# Reading a nanobody interface with 8-oxo-dGTP diphosphatase

The target is 8-oxo-dGTP diphosphatase, an enzyme that hydrolyzes an oxidized DNA building block.

Target sequence: MKSIEVVAGVLTRTQNGAVEFFATARGYGNYKGFWEFPGGKMEAGETREQALARELREELAVQVEVGDFICTVEHDYPNFHLTMHCLYCSMVGGELTLLEHEAARWVPLGDLDSLKWCPADIKVVENLKKCYI

Its site combines helical glutamates (E55, E58, E59), strand residues (V6, R26, E36, K41, Y77) and loops carrying Y28, E43 and E100.

Starting nanobody: QVQLQESGGGLVQPGGSLRLSCAASGLTIRITYSSWYRQAPGKERELVATTSRSGRSIQYADSVKGRFTISRDNAKNTVSLQMNSLKPEDTAVYYCNLEHITPHEPLDYWGQGTQVTVSS

Here is the predicted structure of the unmutated complex.
């Protein structure tokens, strides 16, 4: 089975004293309209932080500071295995622009379950909830 | 609908050169990898060259190193293969492949192929 190693960024902000998480909806393919944390494949020679900063710049036109590691998600899709390294991020520049995704939301912790997540991202949401209990 | 069209194939003498080009239409997403594959009669399709979107990752089959150069124009969504010092063993149908690697559903696109024949 083919394996794909990716990074995903959990962009955070504080709004009215509560943390919110930036989620994006895919605009293409069989998962069109499903929600994910933005990211993509690591290129050769990149650290996780370098790959994540590049992917967020390319997908959202933002500059980020990459923060702490959250989790690594292992998930079997029908034709490949996904290894996804998730890290916190904060925006330090740029103007948030949807270059590939069809929608985006800043989601409070309590509303994370209201979104239809891609299968692997369900595990990320579970980890986030544990971190904020 | 995404469509890939190869061009630049043909008949060439040993030691000659060809430049293959692949143009994509209908493409609305970023491509992660652009590649050239080839398939000679009676053989399995093999990777010839690949390049990442940034150009940081470039790989060649051992049999073509130093002779072939892959390049990409991200603005035009084209990928090219410069083939120098061609040998009879390079005779094959050459296919363009564009890959979008995404966490949940990798996508790839293939061209129809262009024939390269190296013969005196």
């Amino acid at each position: 089975m083919k394996s794909i190693e990716v990074v995903a960024g959990v962009l955070t902000r504080t709004q009215n004293g509560a943390v919110e998480f930036f989620a994006t909806a895919r605009g293409y393919g069989n998962y069109k309209g499903f929600w994910e944390f933005p990211g993509g494949k690591m290129e050769a020679g990149e650290t996780r932080e370098q790959a994540l900063a590049r992917e967020l710049r390319e997908e959202l036109a933002v500059q980020v500071e990459v923060g702490d590691f959250i989790c690594t998600v292992e998930h079997d899709y029908p034709n490949f295995h996904l290894t996804m390294h998730c890290l916190y991020c904060s925006m330090v520049g740029g103007e948030l622009t949807l270059l590939e995704h069809e929608a985006a939301r800043w989601v409070p912790l309590g509303d994370l379950d209201s979104l239809k997540w891609c299968p692997a991202d369900i595990k990320v949401v579970e980890n986030l909830k544990k971190c904020y209990i | 609908q995404v469509q890939l069209q190869e061009s630049g194939g043909g008949l060439v003498q040993p030691g000659g050169s060809l430049r293959l080009s692949c143009a994509a239409s209908g493409l609305t997403i970023r491509i992660t990898y652009s590649s050239w594959y080839r398939q000679a009669p009676g053989k399995e399709r093999e990777l010839v060259a690949t390049t990442s979107r940034s150009g940081r990752s470039i790989q060649y089959a051992d049999s073509v190193k130093g002779r072939f150069t892959i390049s990409r124009d991200n603005a035009k969504n084209t990928v090219s293969l410069q083939m120098n010092s061609l040998k009879p063993e390079d005779t094959a149908v050459y296919y363009c492949n564009l890959e979008h690697i995404t966490p949940h559903e990798p996508l790839d696109y293939w061209g129809q192929g262009t024939q390269v024949t190296v013969s005196s």

Both chains are numbered sequentially, without antibody-specific numbering. All structures and binding effects here are computed, and none has been tested experimentally. Each mutant is made from, and compared with, the incumbent, the best design so far. Mutations always refer to the binder.

## I29Q + S54D

Binder I29 in CDR1 rests against target Y28, and binder S54 in CDR2 hydrogen-bonds to target E43. Would this mutant lose grip?

Prediction: Yes, it would loosen. No reliable binding arrangement emerges. Glutamine may suit the aromatic neighbor less, and aspartate may repel target E43. The starting design stays.

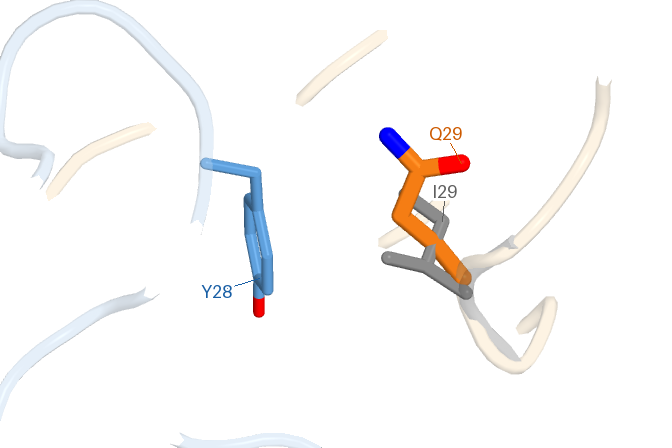
I29Q beside target Y28, with the old side chain gray, the new one orange and target residues blue. Dashes in these pictures mark polar contacts in a single prediction; the text follows the consensus of the predictions, so the two can differ.

## R30P + L107M

Binder R30 in CDR1 forms salt bridges with target E55, E58, E59 and E100. Binder L107 in CDR3 lies against target Y28. What happens to binding?

Prediction: Decline. The model cannot place the mutant with confidence, and it is dropped. Proline cannot form those salt bridges, a likely cost, though L107M may contribute.

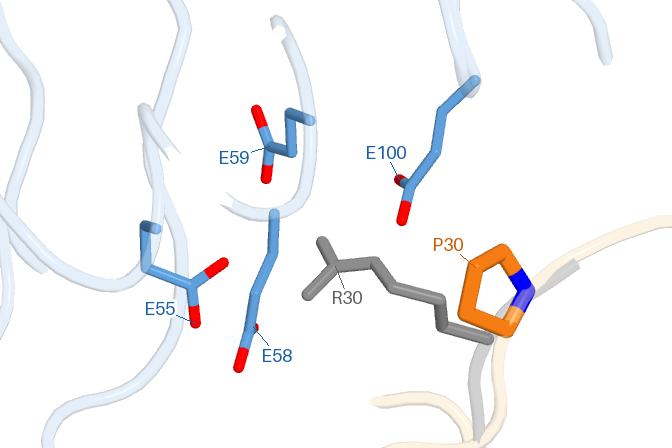
R30P with target E55, E58, E59 and E100.

## S54N + T102I

Binder S54 hydrogen-bonds to target E43, and binder T102 in CDR3 to target R26. Does this mutant hold on more tightly?

Prediction: Seemingly not; its grip loosens, so the incumbent stands. Its placement is uncertain, but both mutations remove a hydroxyl, and isoleucine's side chain cannot hydrogen-bond at all.

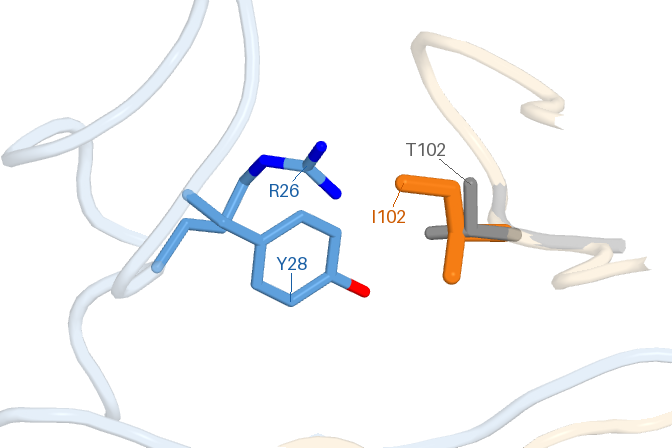
T102I near target R26 and Y28.

## S54T + P103M

Binder S54 bonds to target E43, while binder P103 in CDR3 sits against target V6, G40 and L82. Is binding preserved?

Prediction: Preserved and improved, making this the new incumbent. Binder T54 keeps the bond to target E43, adds another involving backbone, and touches target R54. Binder M103 contacts target V6 and G39. Threonine's added methyl and methionine's flexibility may fill the site better, although binder R56 loses its salt bridge to target E46.

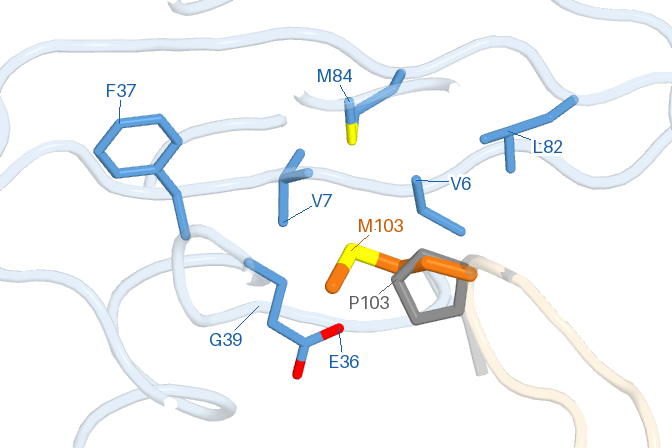
P103M among target V6, G39, L82 and M84.

## I29H + R30Y

Binder I29 touches target Y28 and E100, and binder R30 pairs with the glutamate cluster. Would this mutant lose grip?

Prediction: Yes, severely, and it is discarded. No dependable complex appears. Tyrosine brings bulk without positive charge, probably a poor trade among glutamates; histidine's share is unknown.

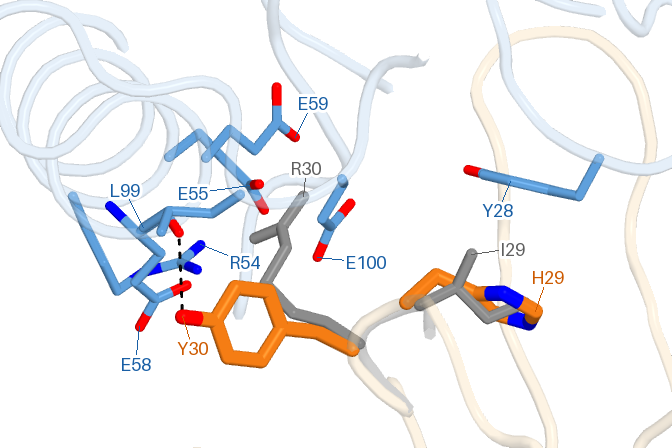
I29H + R30Y with target Y28, E55, E58, E59 and E100.

## M103L + H104F

Binder M103 contacts target V6 and G39. Its neighbor H104 nestles against target R26, Y31 and C118, hydrogen-bonding to E36, Y77 and D121. What verdict describes the effect on binding?

Prediction: Collapse. The modeled docking becomes unreliable, and the incumbent remains. Phenylalanine keeps a ring but lacks histidine's hydrogen-bonding nitrogens, a plausible cause, though branched leucine may also fit poorly.

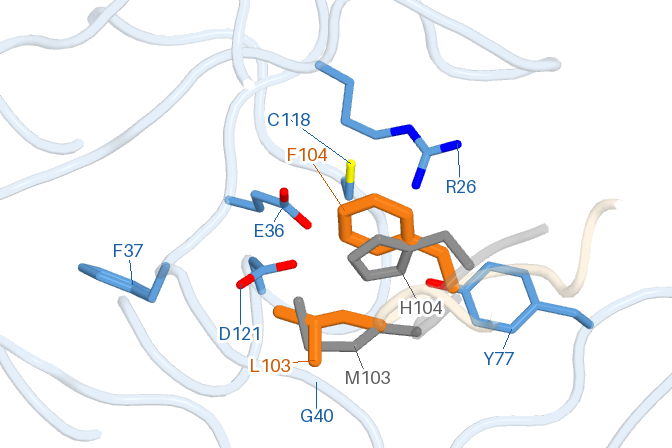
M103L + H104F with target R26, E36, Y77 and D121.

## G55N + P106V

Binder G55 in CDR2 only grazes target E43, and binder P106 in CDR3 leans on target F80. Does this mutant hold on more tightly?

Prediction: Seemingly not; its grip stays similar, and it is not adopted. Binder N55 finds no lasting partner, while V106 still meets target F80. Both positions appear tolerant of these changes.

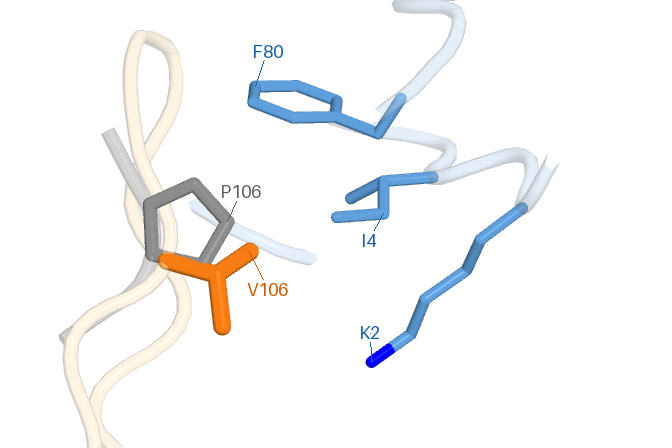
P106V beside target K2, I4 and F80.

## R30K + H100R + T102D

Binder R30 bridges to the glutamates, H100 in CDR3 packs and hydrogen-bonds with target Y28, and T102 bonds to target R26. Is binding preserved?

Prediction: Preserved and improved; all three mutations carry forward. Binder K30 keeps salt bridges to target E55, E58 and E59, while binder R100 takes over the one to target E100 and still bonds to Y28. Binder D102 pairs with target R26 and also bonds to Y28. Better charge matching probably helps, though no mutation can be credited alone.

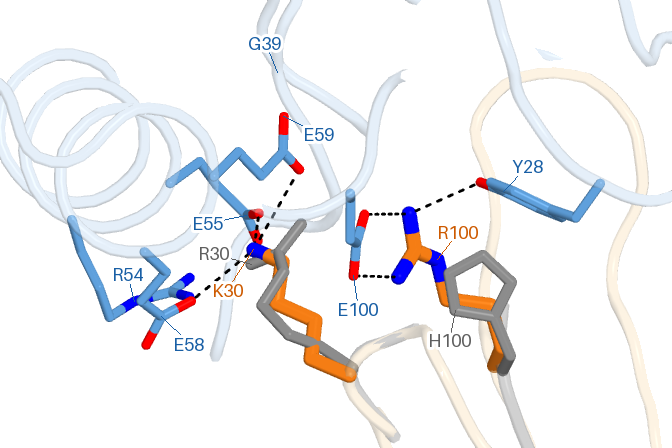
R30K + H100R with target Y28, E55, E58, E59 and E100.

## K30Y + S52D + M103R

Binder K30 pairs with the glutamates, S52 in CDR2 hydrogen-bonds to target E43, and M103 packs among target V6, E36 and P38 through G40. Would this mutant lose grip?

Prediction: Yes, by a wide margin, so it is set aside. Binder Y30 makes no salt bridges, and both D52 and T54 lose hydrogen bonding to target E43. Binder R103 pairs with target E36 but sits near positive R26. The new pair apparently cannot offset the losses.

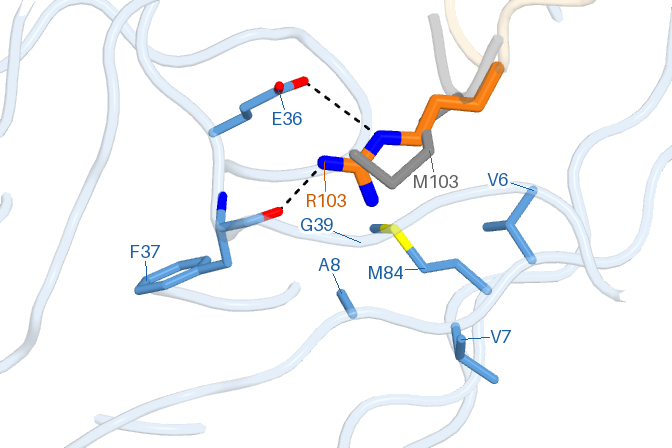
M103R among target V6, E36, F37, G39 and M84.

## E105Y + P106W

Binder E105 in CDR3 lies along target G29 through Y31 and hydrogen-bonds to N30's side chain and backbone. Binder P106 touches target F80. What is the binding consequence?

Prediction: Decline, and a steep one. The incumbent is kept. Binder W106 spreads over target K2, I4 and F80, but Y105 retains only target G29. Extra aromatic packing seems a poor substitute for the bonds to target N30.

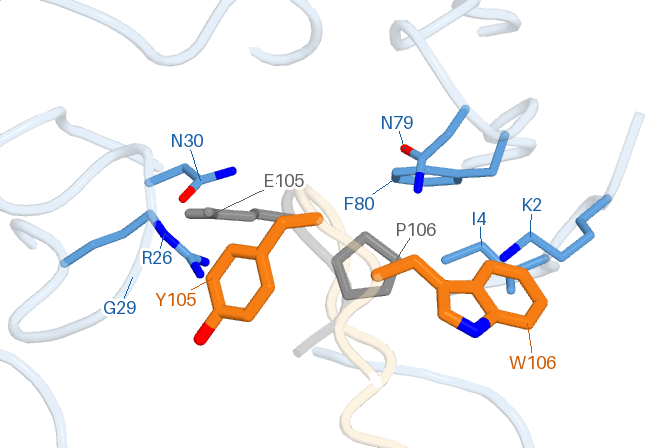
E105Y + P106W with target K2, I4, G29, N30 and F80.

## S52T + H104L

Binder S52 bonds to target E43, and binder H104 to target E36, Y77 and D121. Does this mutant hold on more tightly?

Prediction: Seemingly not; its grip loosens greatly, and it is rejected. Binder T52 keeps its bond. Binder L104 still packs in the pocket and makes a backbone bond with target Y77, but loses target E36 and D121. As with phenylalanine, missing side-chain hydrogen bonds are the likely problem.

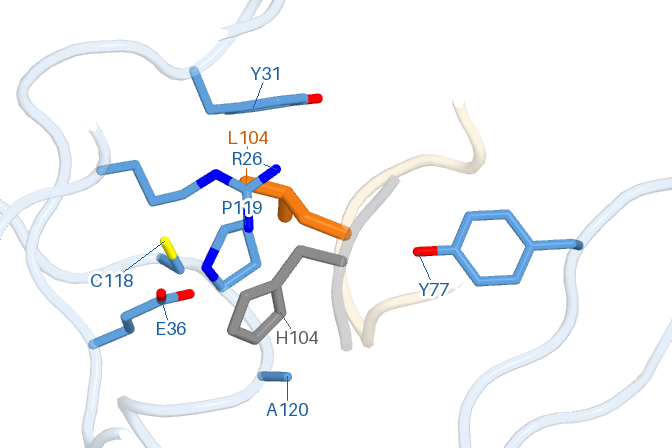
H104L among target R26, Y31, E36, Y77 and C118.

## I101V + P106R

Binder I101 in CDR3 touches target I4 and K41, and binder P106 touches target F80. Is binding preserved?

Prediction: Preserved and improved, giving a new incumbent. Both replacements keep the same partners, so their own contacts do not explain the gain. A subtle loop adjustment may: binder Y33 now hydrogen-bonds to target K41, binder M103 reaches target M84, and binder E105 pairs with target R26.

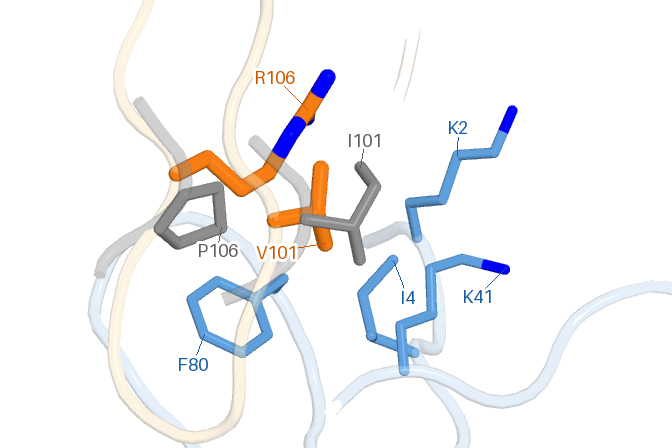
I101V + P106R with target K2, I4, K41 and F80.

## K30R + R56Y

Binder K30 bridges to target E55, E58 and E59, while binder R56 in CDR2 pairs with target E46. Would this mutant lose grip?

Prediction: Yes, it would loosen, leaving the incumbent in place. Binder R30 adds a salt bridge to target E100, but Y56 has no stable partner, and binder S52 and R53 lose their bonds to target E43. A weakened CDR2 seems the likelier cause.

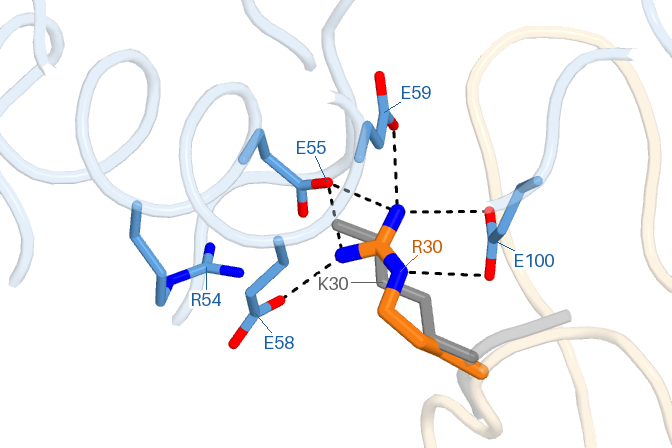
K30R with target R54, E55, E58, E59 and E100.

## M103Y + E105T

Binder M103 packs against target V6, E36, G39, G40 and M84. Binder E105 pairs with target R26 and bonds to N30. Which word sums up the change in binding?

Prediction: Decline, a large one, so neither mutation is kept. Binder Y103 hydrogen-bonds to target E36 and F37's backbone, but binder H104 loses its own bond to E36. Binder T105 merely touches target Y28. Tyrosine may compete with histidine, while short, neutral threonine cannot replace glutamate's bonds.

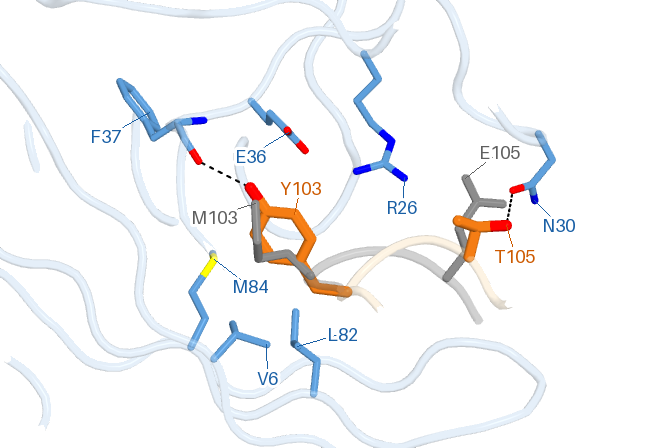
M103Y + E105T with target V6, R26, N30, E36 and F37.

## T28V + I29L + K30E

In CDR1, binder T28 brushes target L99 and E100, I29 rests on target Y28 and E100, and K30 pairs with the glutamates. Does this mutant hold on more tightly?

Prediction: Seemingly not; its grip weakens sharply, and the incumbent stays. Binder V28 and L29 keep their predecessors' contacts, but E30 loses the salt bridges and faces like charges on target E58 and E100. Charge reversal is the probable cause.

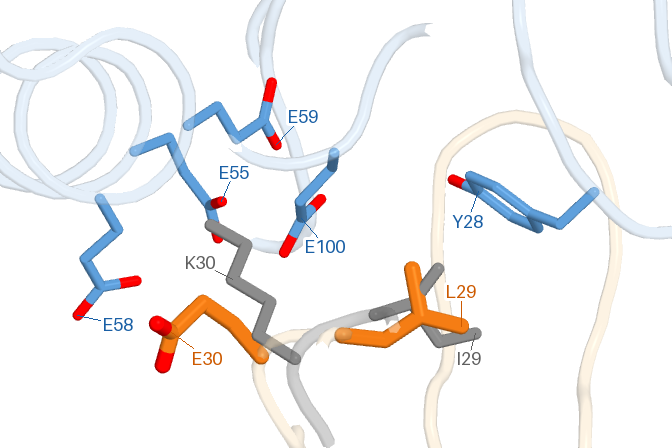
I29L + K30E with target Y28, E55, E58, E59 and E100.

## R30K + S54T + H100R + I101V + T102D + P103M + P106R

Together these mutations give the best design overall, with a confidently modeled interface and predicted binding far better than the start's.

Final nanobody: QVQLQESGGGLVQPGGSLRLSCAASGLTIKITYSSWYRQAPGKERELVATTSRTGRSIQYADSVKGRFTISRDNAKNTVSLQMNSLKPEDTAVYYCNLERVDMHERLDYWGQGTQVTVSS

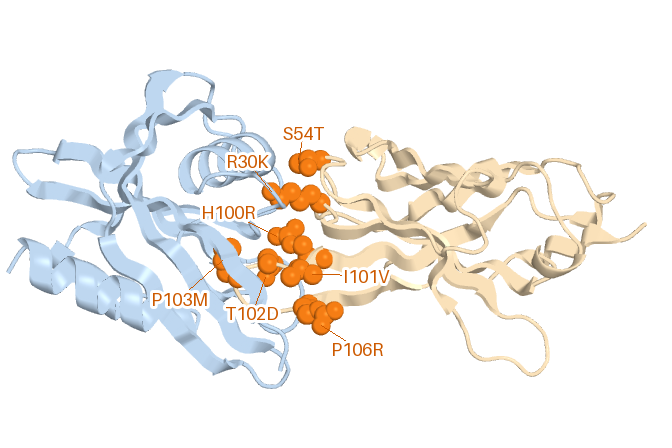
The final complex, with the target pale blue, the binder pale orange and mutated side chains as orange spheres.

## What does this target want from a binder?

The predictions favor complementary charges: lysine or arginine at binder 30 for target E55, E58 and E59, and arginines at binder 56 and 100 for target E46 and E100. Acidic residues at binder 102 and 105 suit target R26, with 105 also bonding to target N30.

They also favor histidine at binder 104, bonding to target E36, Y77 and D121, and small hydroxyl side chains at binder 52 and 54 for target E43. Flexible methionine at binder 103 and aliphatic residues at 29 and 101 supply packing, while 106 appears more permissive.

The models discourage neutral or acidic residues at binder 30, aspartate facing target E43, nonpolar replacements at binder 104, and trading away glutamate at binder 105. Since mutations always came in groups, each preference is an inference.